# Side-chain replacements in a minibinder against Holliday junction resolvase

Holliday junction resolvase is an enzyme that cuts four-way DNA junctions. The site considered here comprises a helical surface running from L37 to Y54, neighbouring strand residues including Y15 and K22 to V28, and loops bearing the acidic residues D33, E34, D35, E128 and E130. The binder has 71 residues and three helices. Nothing here is measured: all structures and all effects on binding are a model's predictions.

Target sequence: MKILSLDLSTKSSGYAVFEDEKLIDYGVIKSTDEDLLVRGNYMAEFVRLLCEKYGKFDLVGIEELKVLSNQATLVKLAQVQGMVLRELKDQEVKFVMPTVWRKKFKLNGKRADAKAKAIELCGELGYEVECDDDAEAILLGIYFQKGLTRKP

Starting binder: VKASDVYSEPVRLEMARYFAMDHMLDKFAGQPGDPAYQRIAAELAAILAEHPLFELFREDYRRGWSTRIPQ

Computed backbone of the complex, before any changes:
């Protein structure tokens, strides 16, 4: 049972790979290029290479785009998601709304508190994280993994 | 100096591909016989031969990263 989780953004995305309930790879996918096309293609290429390294996942779980007051930001997020999804055409992909998975971990409060809590939870699980990006990707992967183990 | 000050968008797209592959090779530690590793390493070497100065931007692609394979 292999799962890839993705917490996509326009500059710094998180990922986590689980195999048989073990976290086997995780981190942050970041590019500082000023152009979204270059940053998005970097993220998409990295995701393609994850699929090449780990083979077919039983599930690729992605945080769904939420409605934002800033349409320009939402469009950019959708463009990055589209570039990444192109590389996942042979994978089983599922989305989850942020409010759904964050509630399971009590991350549905103020943003600063949620970031600190995500890092704290990963530390309690024994995982070293650099920031909230990789921490949230790990927790997102745990959310999807619990969904698969409860399916029957 | 930013890559956009030196390179056009098509070249920076190639640089992005280069550093994604470079990052992925770090995850194959101890697995050089893997066919995926061999394909990535060969392509990385070909890109570097064409663009040896891409290495000047390595730290830009590594700054702020965290990537781990749990022990």
């Amino acid at each position: 049972m292999k799962i890839l989780s993705l917490d996509l953004s326009t500059k710094s995305s998180g990922y986590a790979v689980f195999e048989d309930e073990k976290l086997i790879d995780y981190g942050v996918i970041k590019s500082t290029d000023e152009d979204l096309l270059v940053r998005g293609n970097y993220m998409a290429e990295f995701v393609r290479l994850l699929c090449e390294k780990y083979g077919k996942f039983d599930l690729v779980g992605i945080e769904e785009l939420k409605v934002l007051s800033n349409q320009a930001t939402l469009v950019k997020l959708a463009q990055v998601q589209g570039m990444v999804l192109r590389e996942l055409k042979d994978q089983e992909v599922k989305f989850v709304m942020p409010t759904v998975w964050r509630k399971k971990f009590k991350l549905n409060g103020k943003r600063a508190d949620a970031k600190a809590k995500a890092i704290e939870l990963c530390g309690e699980l024994g995982y070293e994280v650099e920031c909230d990006d990789d921490a949230e990707a790990i927790l997102l992967g745990i959310y999807f993994q619990k969904g698969l183990t409860r399916k029957p | 100096v930013k890559a956009s000050d030196v390179y056009s968008e098509p070249v920076r797209l190639e640089m992005a591909r280069y550093f994604a592959m470079d990052h992925m090779l770090d995850k194959f530690a101890g697995q050089p016989g893997d066919p995926a590793y061999q394909r990535i390493a060969a392509e990385l070497a070909a890109i570097l031969a064409e663009h040896p100065l891409f290495e000047l931007f390595r730290e830009d692609y590594r700054r702020g990263w965290s990537t781990r394979i749990p022990q």

Each trial makes one or more replacements in the parent sequence, the best design up to that point, and is compared with it.

## A20Y

Binder A20, in helix 1, lies against target Y42, E45 and F46. With tyrosine here, the design is predicted to bind far worse, and no reliable pose emerges. The space between the helices probably cannot hold a ring.

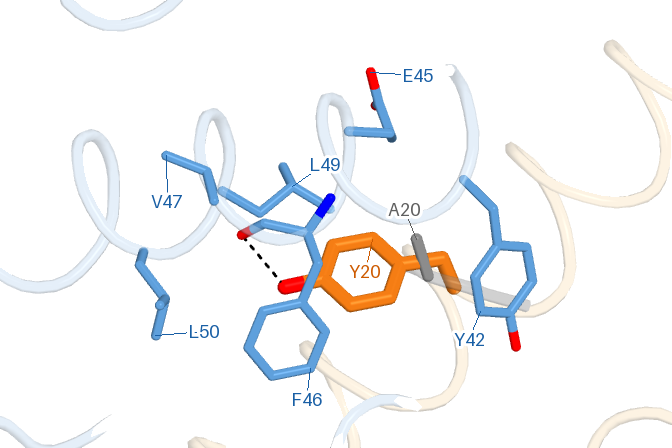
A20Y near target Y42, E45 and F46, with the old side chain gray, the new one orange and target residues blue, as in the other close-ups. Here and below, any dashes link polar atoms that lie close in one sampled model; only those that persist from model to model count as bonds in the text.

## A20K

The same alanine, resting on target Y42, E45 and F46, becomes lysine. Predicted binding is far worse, again without a dependable placement. Since a flexible chain fares like a rigid ring, size is the likely problem.

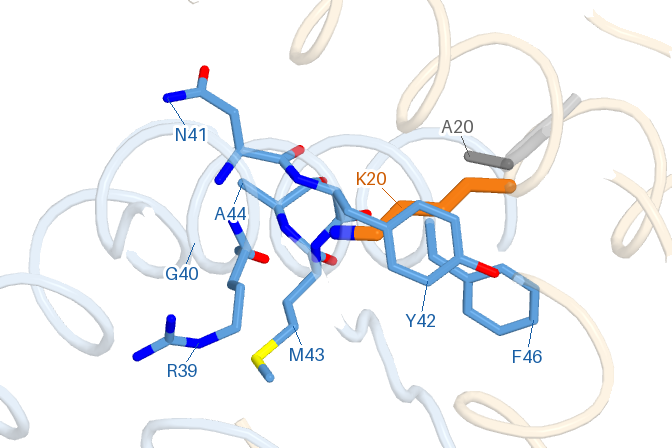
A20K overlaid on the parent's pose, near target N41, Y42 and F46.

## M21K

One residue along, binder M21 touches target L49. The lysine variant is predicted to bind better and becomes the parent sequence. K21 still packs on L49 and adds a salt bridge to target E45, despite the nearby positive charge of R48. Lysine probably suits this spot because it combines a hydrocarbon stem with a charged tip.

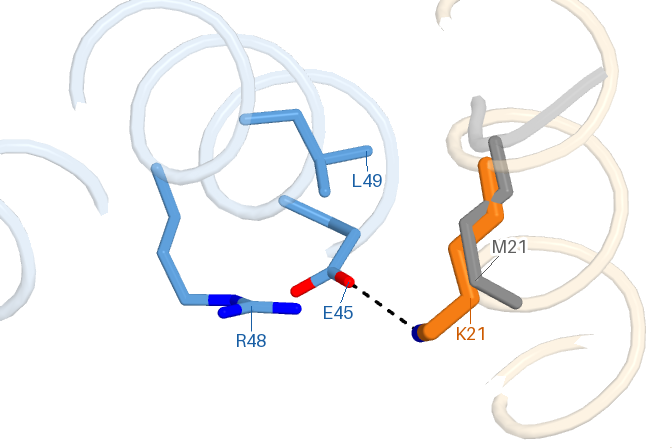
M21K with target E45, R48 and L49.

## R68F

In the binder's C-terminal loop, R68 packs on target Y26, shares a backbone hydrogen bond with it and forms a salt bridge with E130. Phenylalanine is predicted to bind worse. F68 holds no stable contact, suggesting that a ring cannot substitute for arginine's reach and charge.

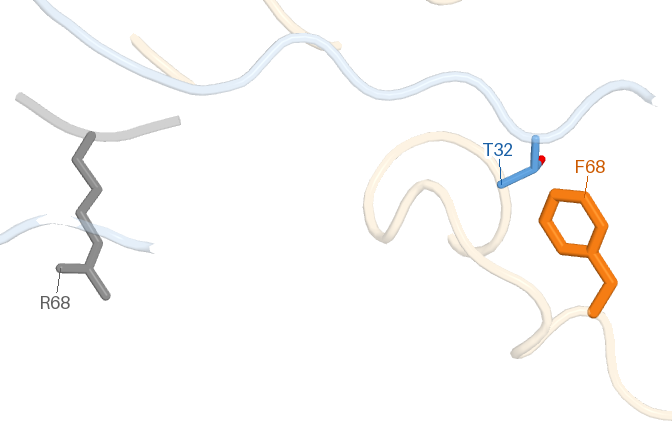
R68F, with the parent overlaid on the new pose and target T32 drawn.

## E14L

Binder E14, in helix 1, has no lasting contact with the target. Leucine leaves predicted binding about the same and is not retained. It makes no steady contact either, which probably explains the indifference.

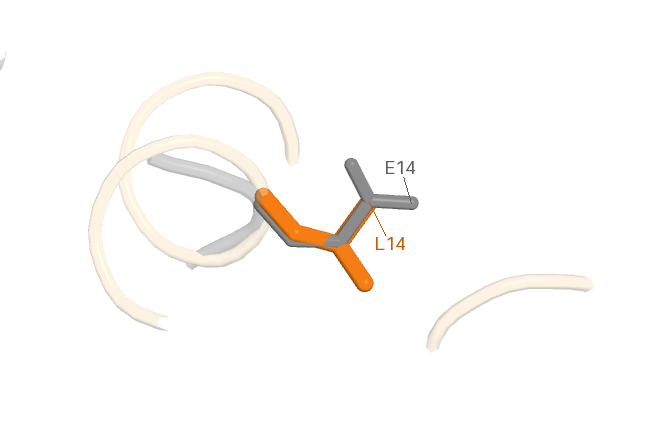
E14L, with no target residue near enough to draw.

## E9K

Early in helix 1, binder E9 touches target L37 and sits near the like-charged D35. With lysine, the design is predicted to bind about as well, so the parent stands. K9 forms a salt bridge to D35, but binder R12 loses its own, so one pairing may simply displace another.

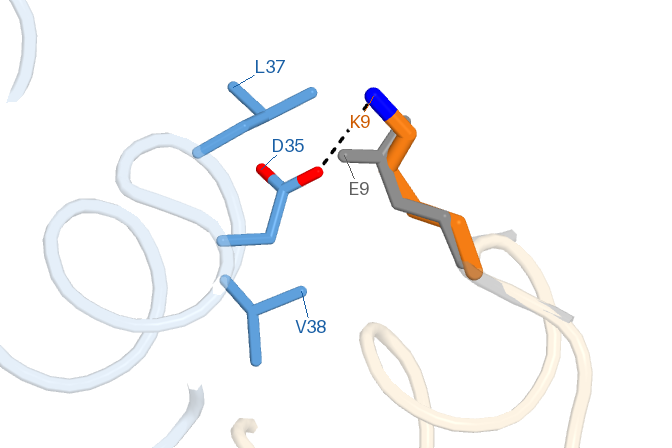
E9K with target D35, L37 and V38.

## E9R, F28H and W65R

Binder E9 lies by target D35 and L37, while F28, in helix 1, packs on target K53. Binder W65, in the C-terminal loop, rests on target Y42 and hydrogen-bonds to the K30 backbone. The triple variant is predicted to bind better, and all three replacements pass into the parent sequence.

R9 pairs with target D35 without displacing binder R12. H28 keeps the K53 contact and adds a hydrogen bond to target D25, whereas R65 only grazes Y42. Binder Q31 and D34 also gain polar contacts with K53. Better polar matching may explain the gain, but no single replacement can be credited.

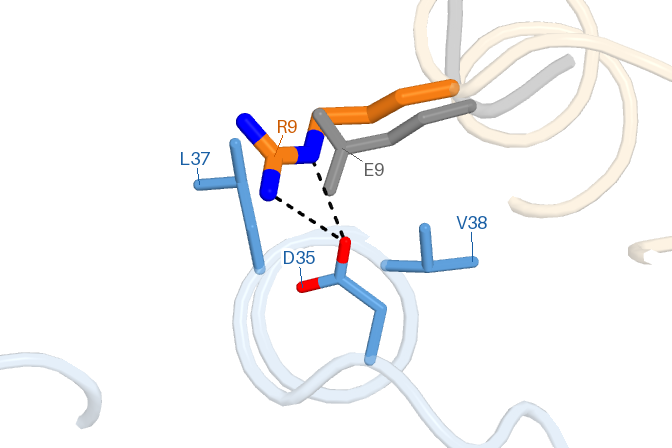
E9R with target D35, L37 and V38.

## F19K, E43A and R65Y

Binder F19, in helix 1, and R65 both brush target Y42. Binder E43, in helix 2, forms a salt bridge with target R48 while lying near E45. Together the replacements are predicted to bind worse. K19 packs on Y42 and Y65 still only skims it, while A43 loses the bridge and binder Y61 loses its packing. These losses plausibly matter, though their shares are unknown.

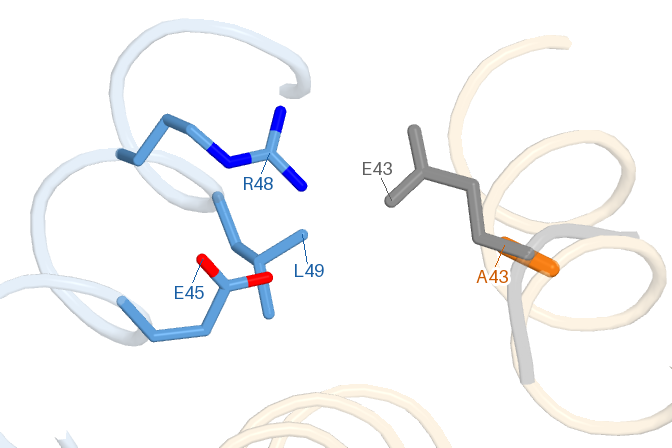
E43A with target E45, R48 and L49.

## A16V

Binder A16 sits one helical turn before A20, against target Y42. Valine is predicted to bind far worse. V16 reaches target N41 as well as Y42, but binder R17 loses its packing on E45. Even a small branched side chain may disturb the close fit of the helices.

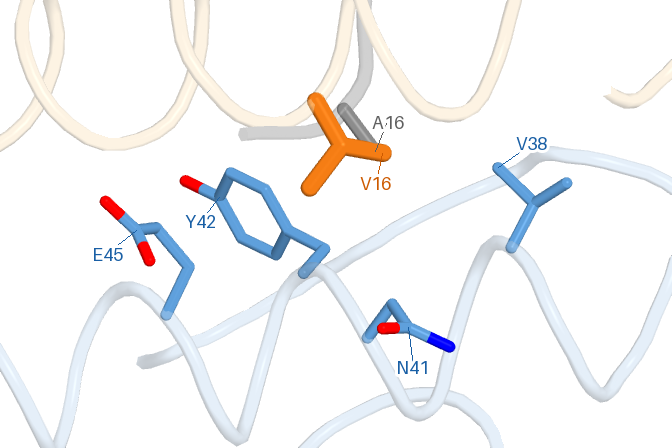
A16V with target V38, N41, Y42 and E45.

## F19E, K27H and R39T

Binder F19 lightly contacts target Y42. Binder K27, in helix 1, pairs with target D25 and hydrogen-bonds to the Y26 backbone, and R39, in helix 2, pairs with target E52. The combination is predicted to bind far worse. E19 packs on Y42 and H27 hydrogen-bonds to target Y15, D25 and Y26, but T39 hardly reaches E52. Losing two salt bridges to an acidic surface is a plausible cause.

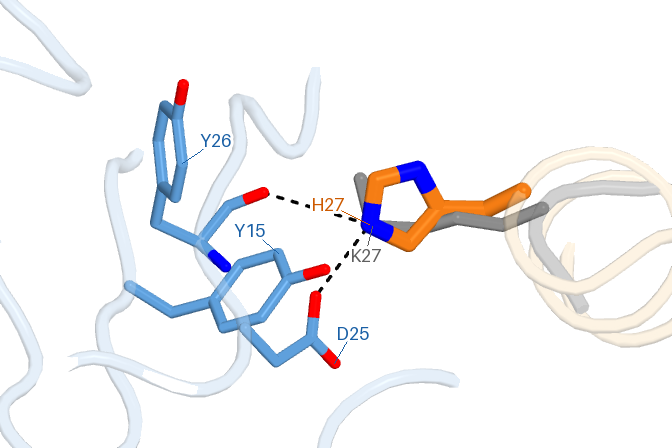
K27H with target Y15, D25 and Y26.

## R12L, L13R and H28D

In helix 1, binder R12 forms salt bridges with target D33 and D35, L13 packs on L37, V38 and N41, and H28 contacts D25 and K53. Predicted binding is far worse, and the pose is uncertain. The replacements remove a charge partner, put a charge on a hydrophobic patch and bring an acid towards target D25, any of which could be responsible.

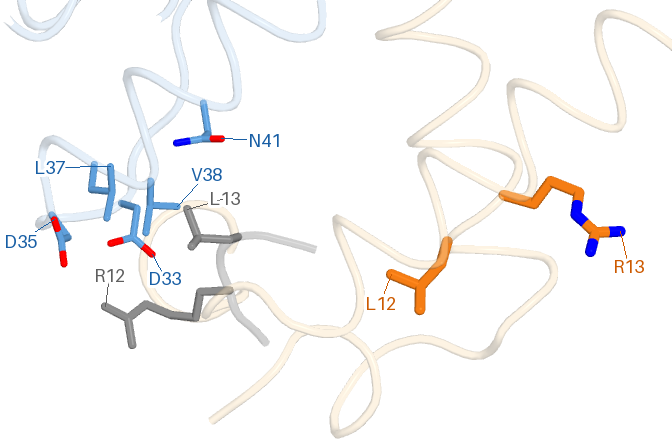
R12L and L13R overlaid on the parent's pose, with target D33, D35, L37, V38 and N41.

## F19W, Y61K and R68K

Binder F19 is at the fringe of target Y42, Y61 in helix 3 packs on target S31 and Y42, and R68 lies on target Y26 and E128. This variant is predicted to bind far worse. W19 packs on Y42, but neither lysine keeps a steady contact, and binder P70 loses target L23, I24 and D25. The C-terminal region appears to loosen despite retaining a positive charge at 68.

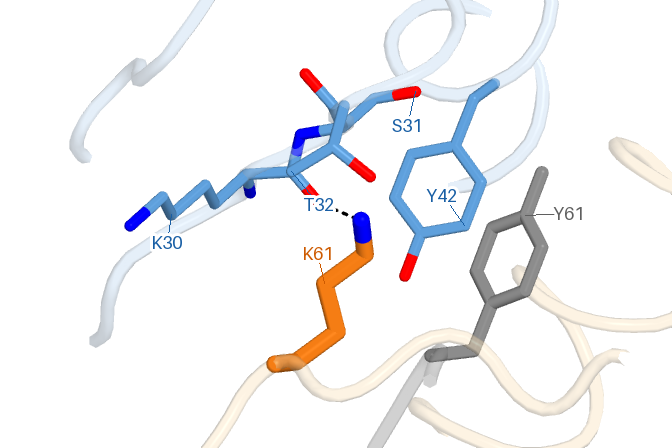
Y61K, with the parent overlaid on the new pose, near target K30, S31, T32 and Y42.

## A16F

Binder A16, against target Y42, now becomes phenylalanine. The design is predicted to bind far worse. F16 spreads over target D33, V38 and Y42, while binder Y61 and P70 lose some of their packing. As with valine, the extra bulk probably upsets the wider fit.

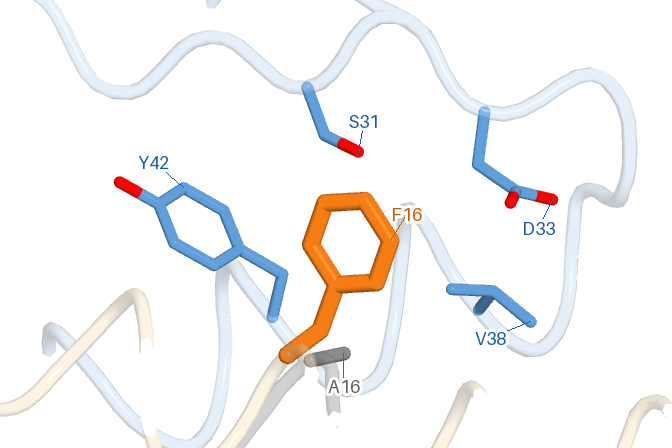
A16F with target S31, D33, V38 and Y42.

## R65F

Binder R65 has only a glancing contact with target Y42. Phenylalanine makes predicted binding far worse. F65 skims target V28, K30 and Y42, and the hydrogen bonds of binder K27 and H28 change. The contacts do not explain so large a drop, especially as earlier parents carried an aromatic tryptophan here.

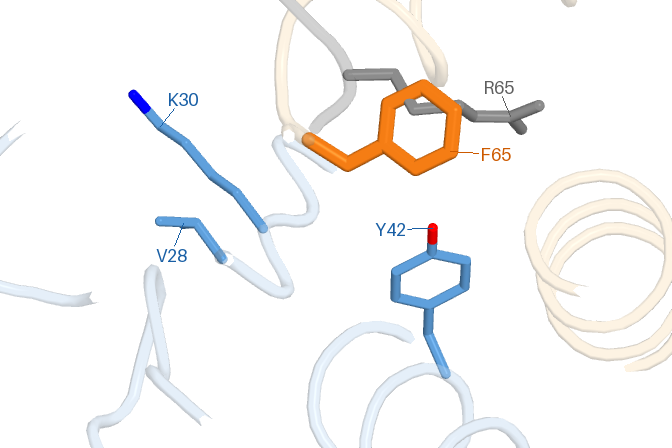
R65F with target V28, K30 and Y42.

## K27V, Y61I and S66V

Binder K27 engages target D25 and Y26, and Y61 covers target S31 and Y42. Binder S66, in the C-terminal loop, lies along target G27 and V28 and hydrogen-bonds to the V28 backbone. The three replacements are predicted to bind far worse. V27 and I61 make no lasting contacts, and V66 packs on V28 and E130 without the hydrogen bond. These branched nonpolar residues seem to lack the necessary reach or polar groups.

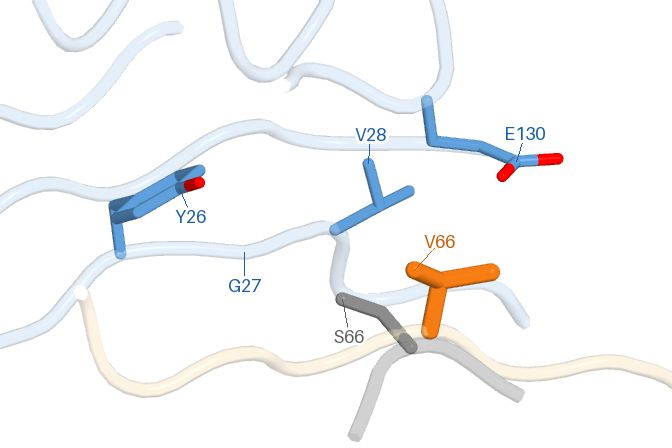
S66V with target Y26, G27, V28 and E130.

## D34K, R39H and S66T

Binder D34, in the loop after helix 1, pairs with target K53, R39 pairs with target E52, and S66 adjoins target G27 and V28. The variant is predicted to bind far worse and has no trustworthy pose. Reversing a charge beside K53 and shortening the partner of E52 could both contribute, as could the added methyl group at 66.

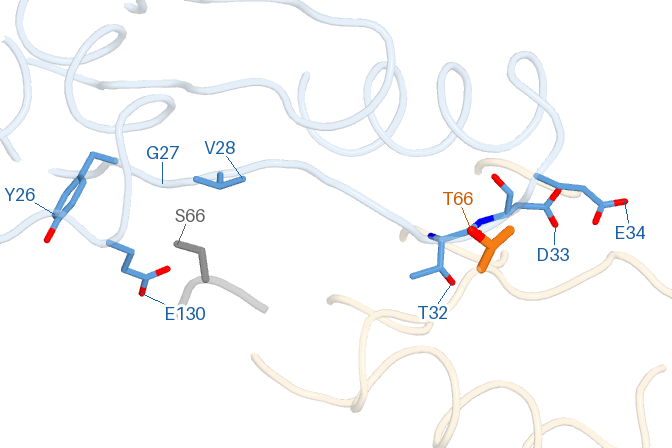
S66T overlaid on the parent's pose, near target Y26, G27, V28 and E130.

## R68L

Binder R68 packs on target Y26 and E128. With leucine, predicted binding is worse. L68 keeps no steady contact, just as with phenylalanine and lysine, suggesting that arginine's long chain and flat charged end hold this loop on the target.

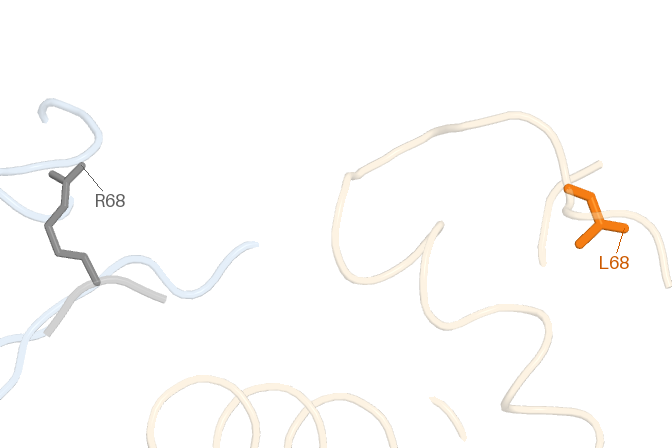
R68L, with the parent overlaid on the new pose and no target residue near enough to draw.

## K21M

Binder K21 packs on target L49 and pairs with E45, close to R48. Restoring methionine is predicted to bind worse, so lysine stays. M21 keeps L49 but loses the salt bridge, and binder E43 loses its bridge to R48. This mirrors the forward replacement and suggests that lysine supports a small network of charges.

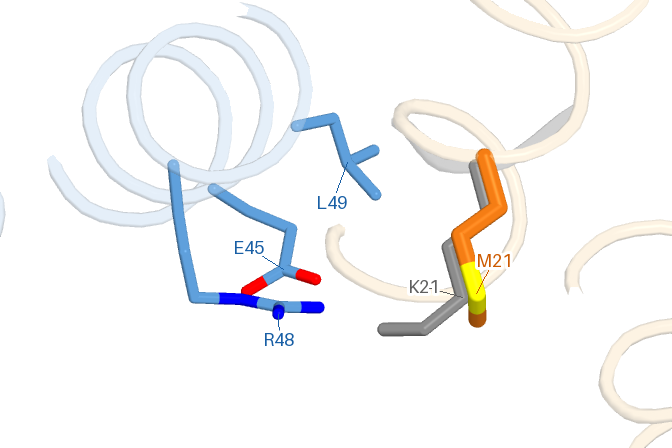
K21M with target E45, R48 and L49.

## The resulting design

The best design carries E9R, M21K, F28H and W65R. It is predicted to bind far better than the starting binder, and its interface is modelled with confidence.

Final binder: VKASDVYSRPVRLEMARYFAKDHMLDKHAGQPGDPAYQRIAAELAAILAEHPLFELFREDYRRGRSTRIPQ

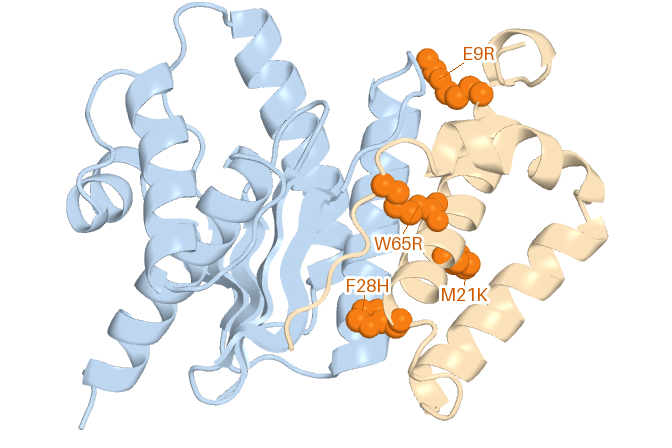
The final complex, with the target pale blue, the binder pale orange and side chains that differ from the start as orange spheres.

## What the target asks of a binder

The predictions favor a helix lying close against target Y42, with alanine at binder positions 16 and 20. On either side, binder L13 covers target L37 and V38, and M24 covers F46, L49 and L50, although neither is tested alone.

Around this core, the predictions favor complementary charges. The clearest case is binder K21, which spans target L49 and E45. The best design also sets R9 and R12 against the target's D33–D35 loop, K27 and H28 against D25, R39 against E52, and D34 and E43 against K53 and R48. Support for these comes from grouped replacements, and reversing the charge at 9 with lysine alone makes no predicted difference.

Towards the C terminus, the predictions favor arginine at 68, with Y61, S66 and P70 maintaining contact along the target's strand and adjoining surface. They argue against added bulk at 16 or 20, phenylalanine at 65, nonpolar residues at 68, and combinations that remove salt bridges.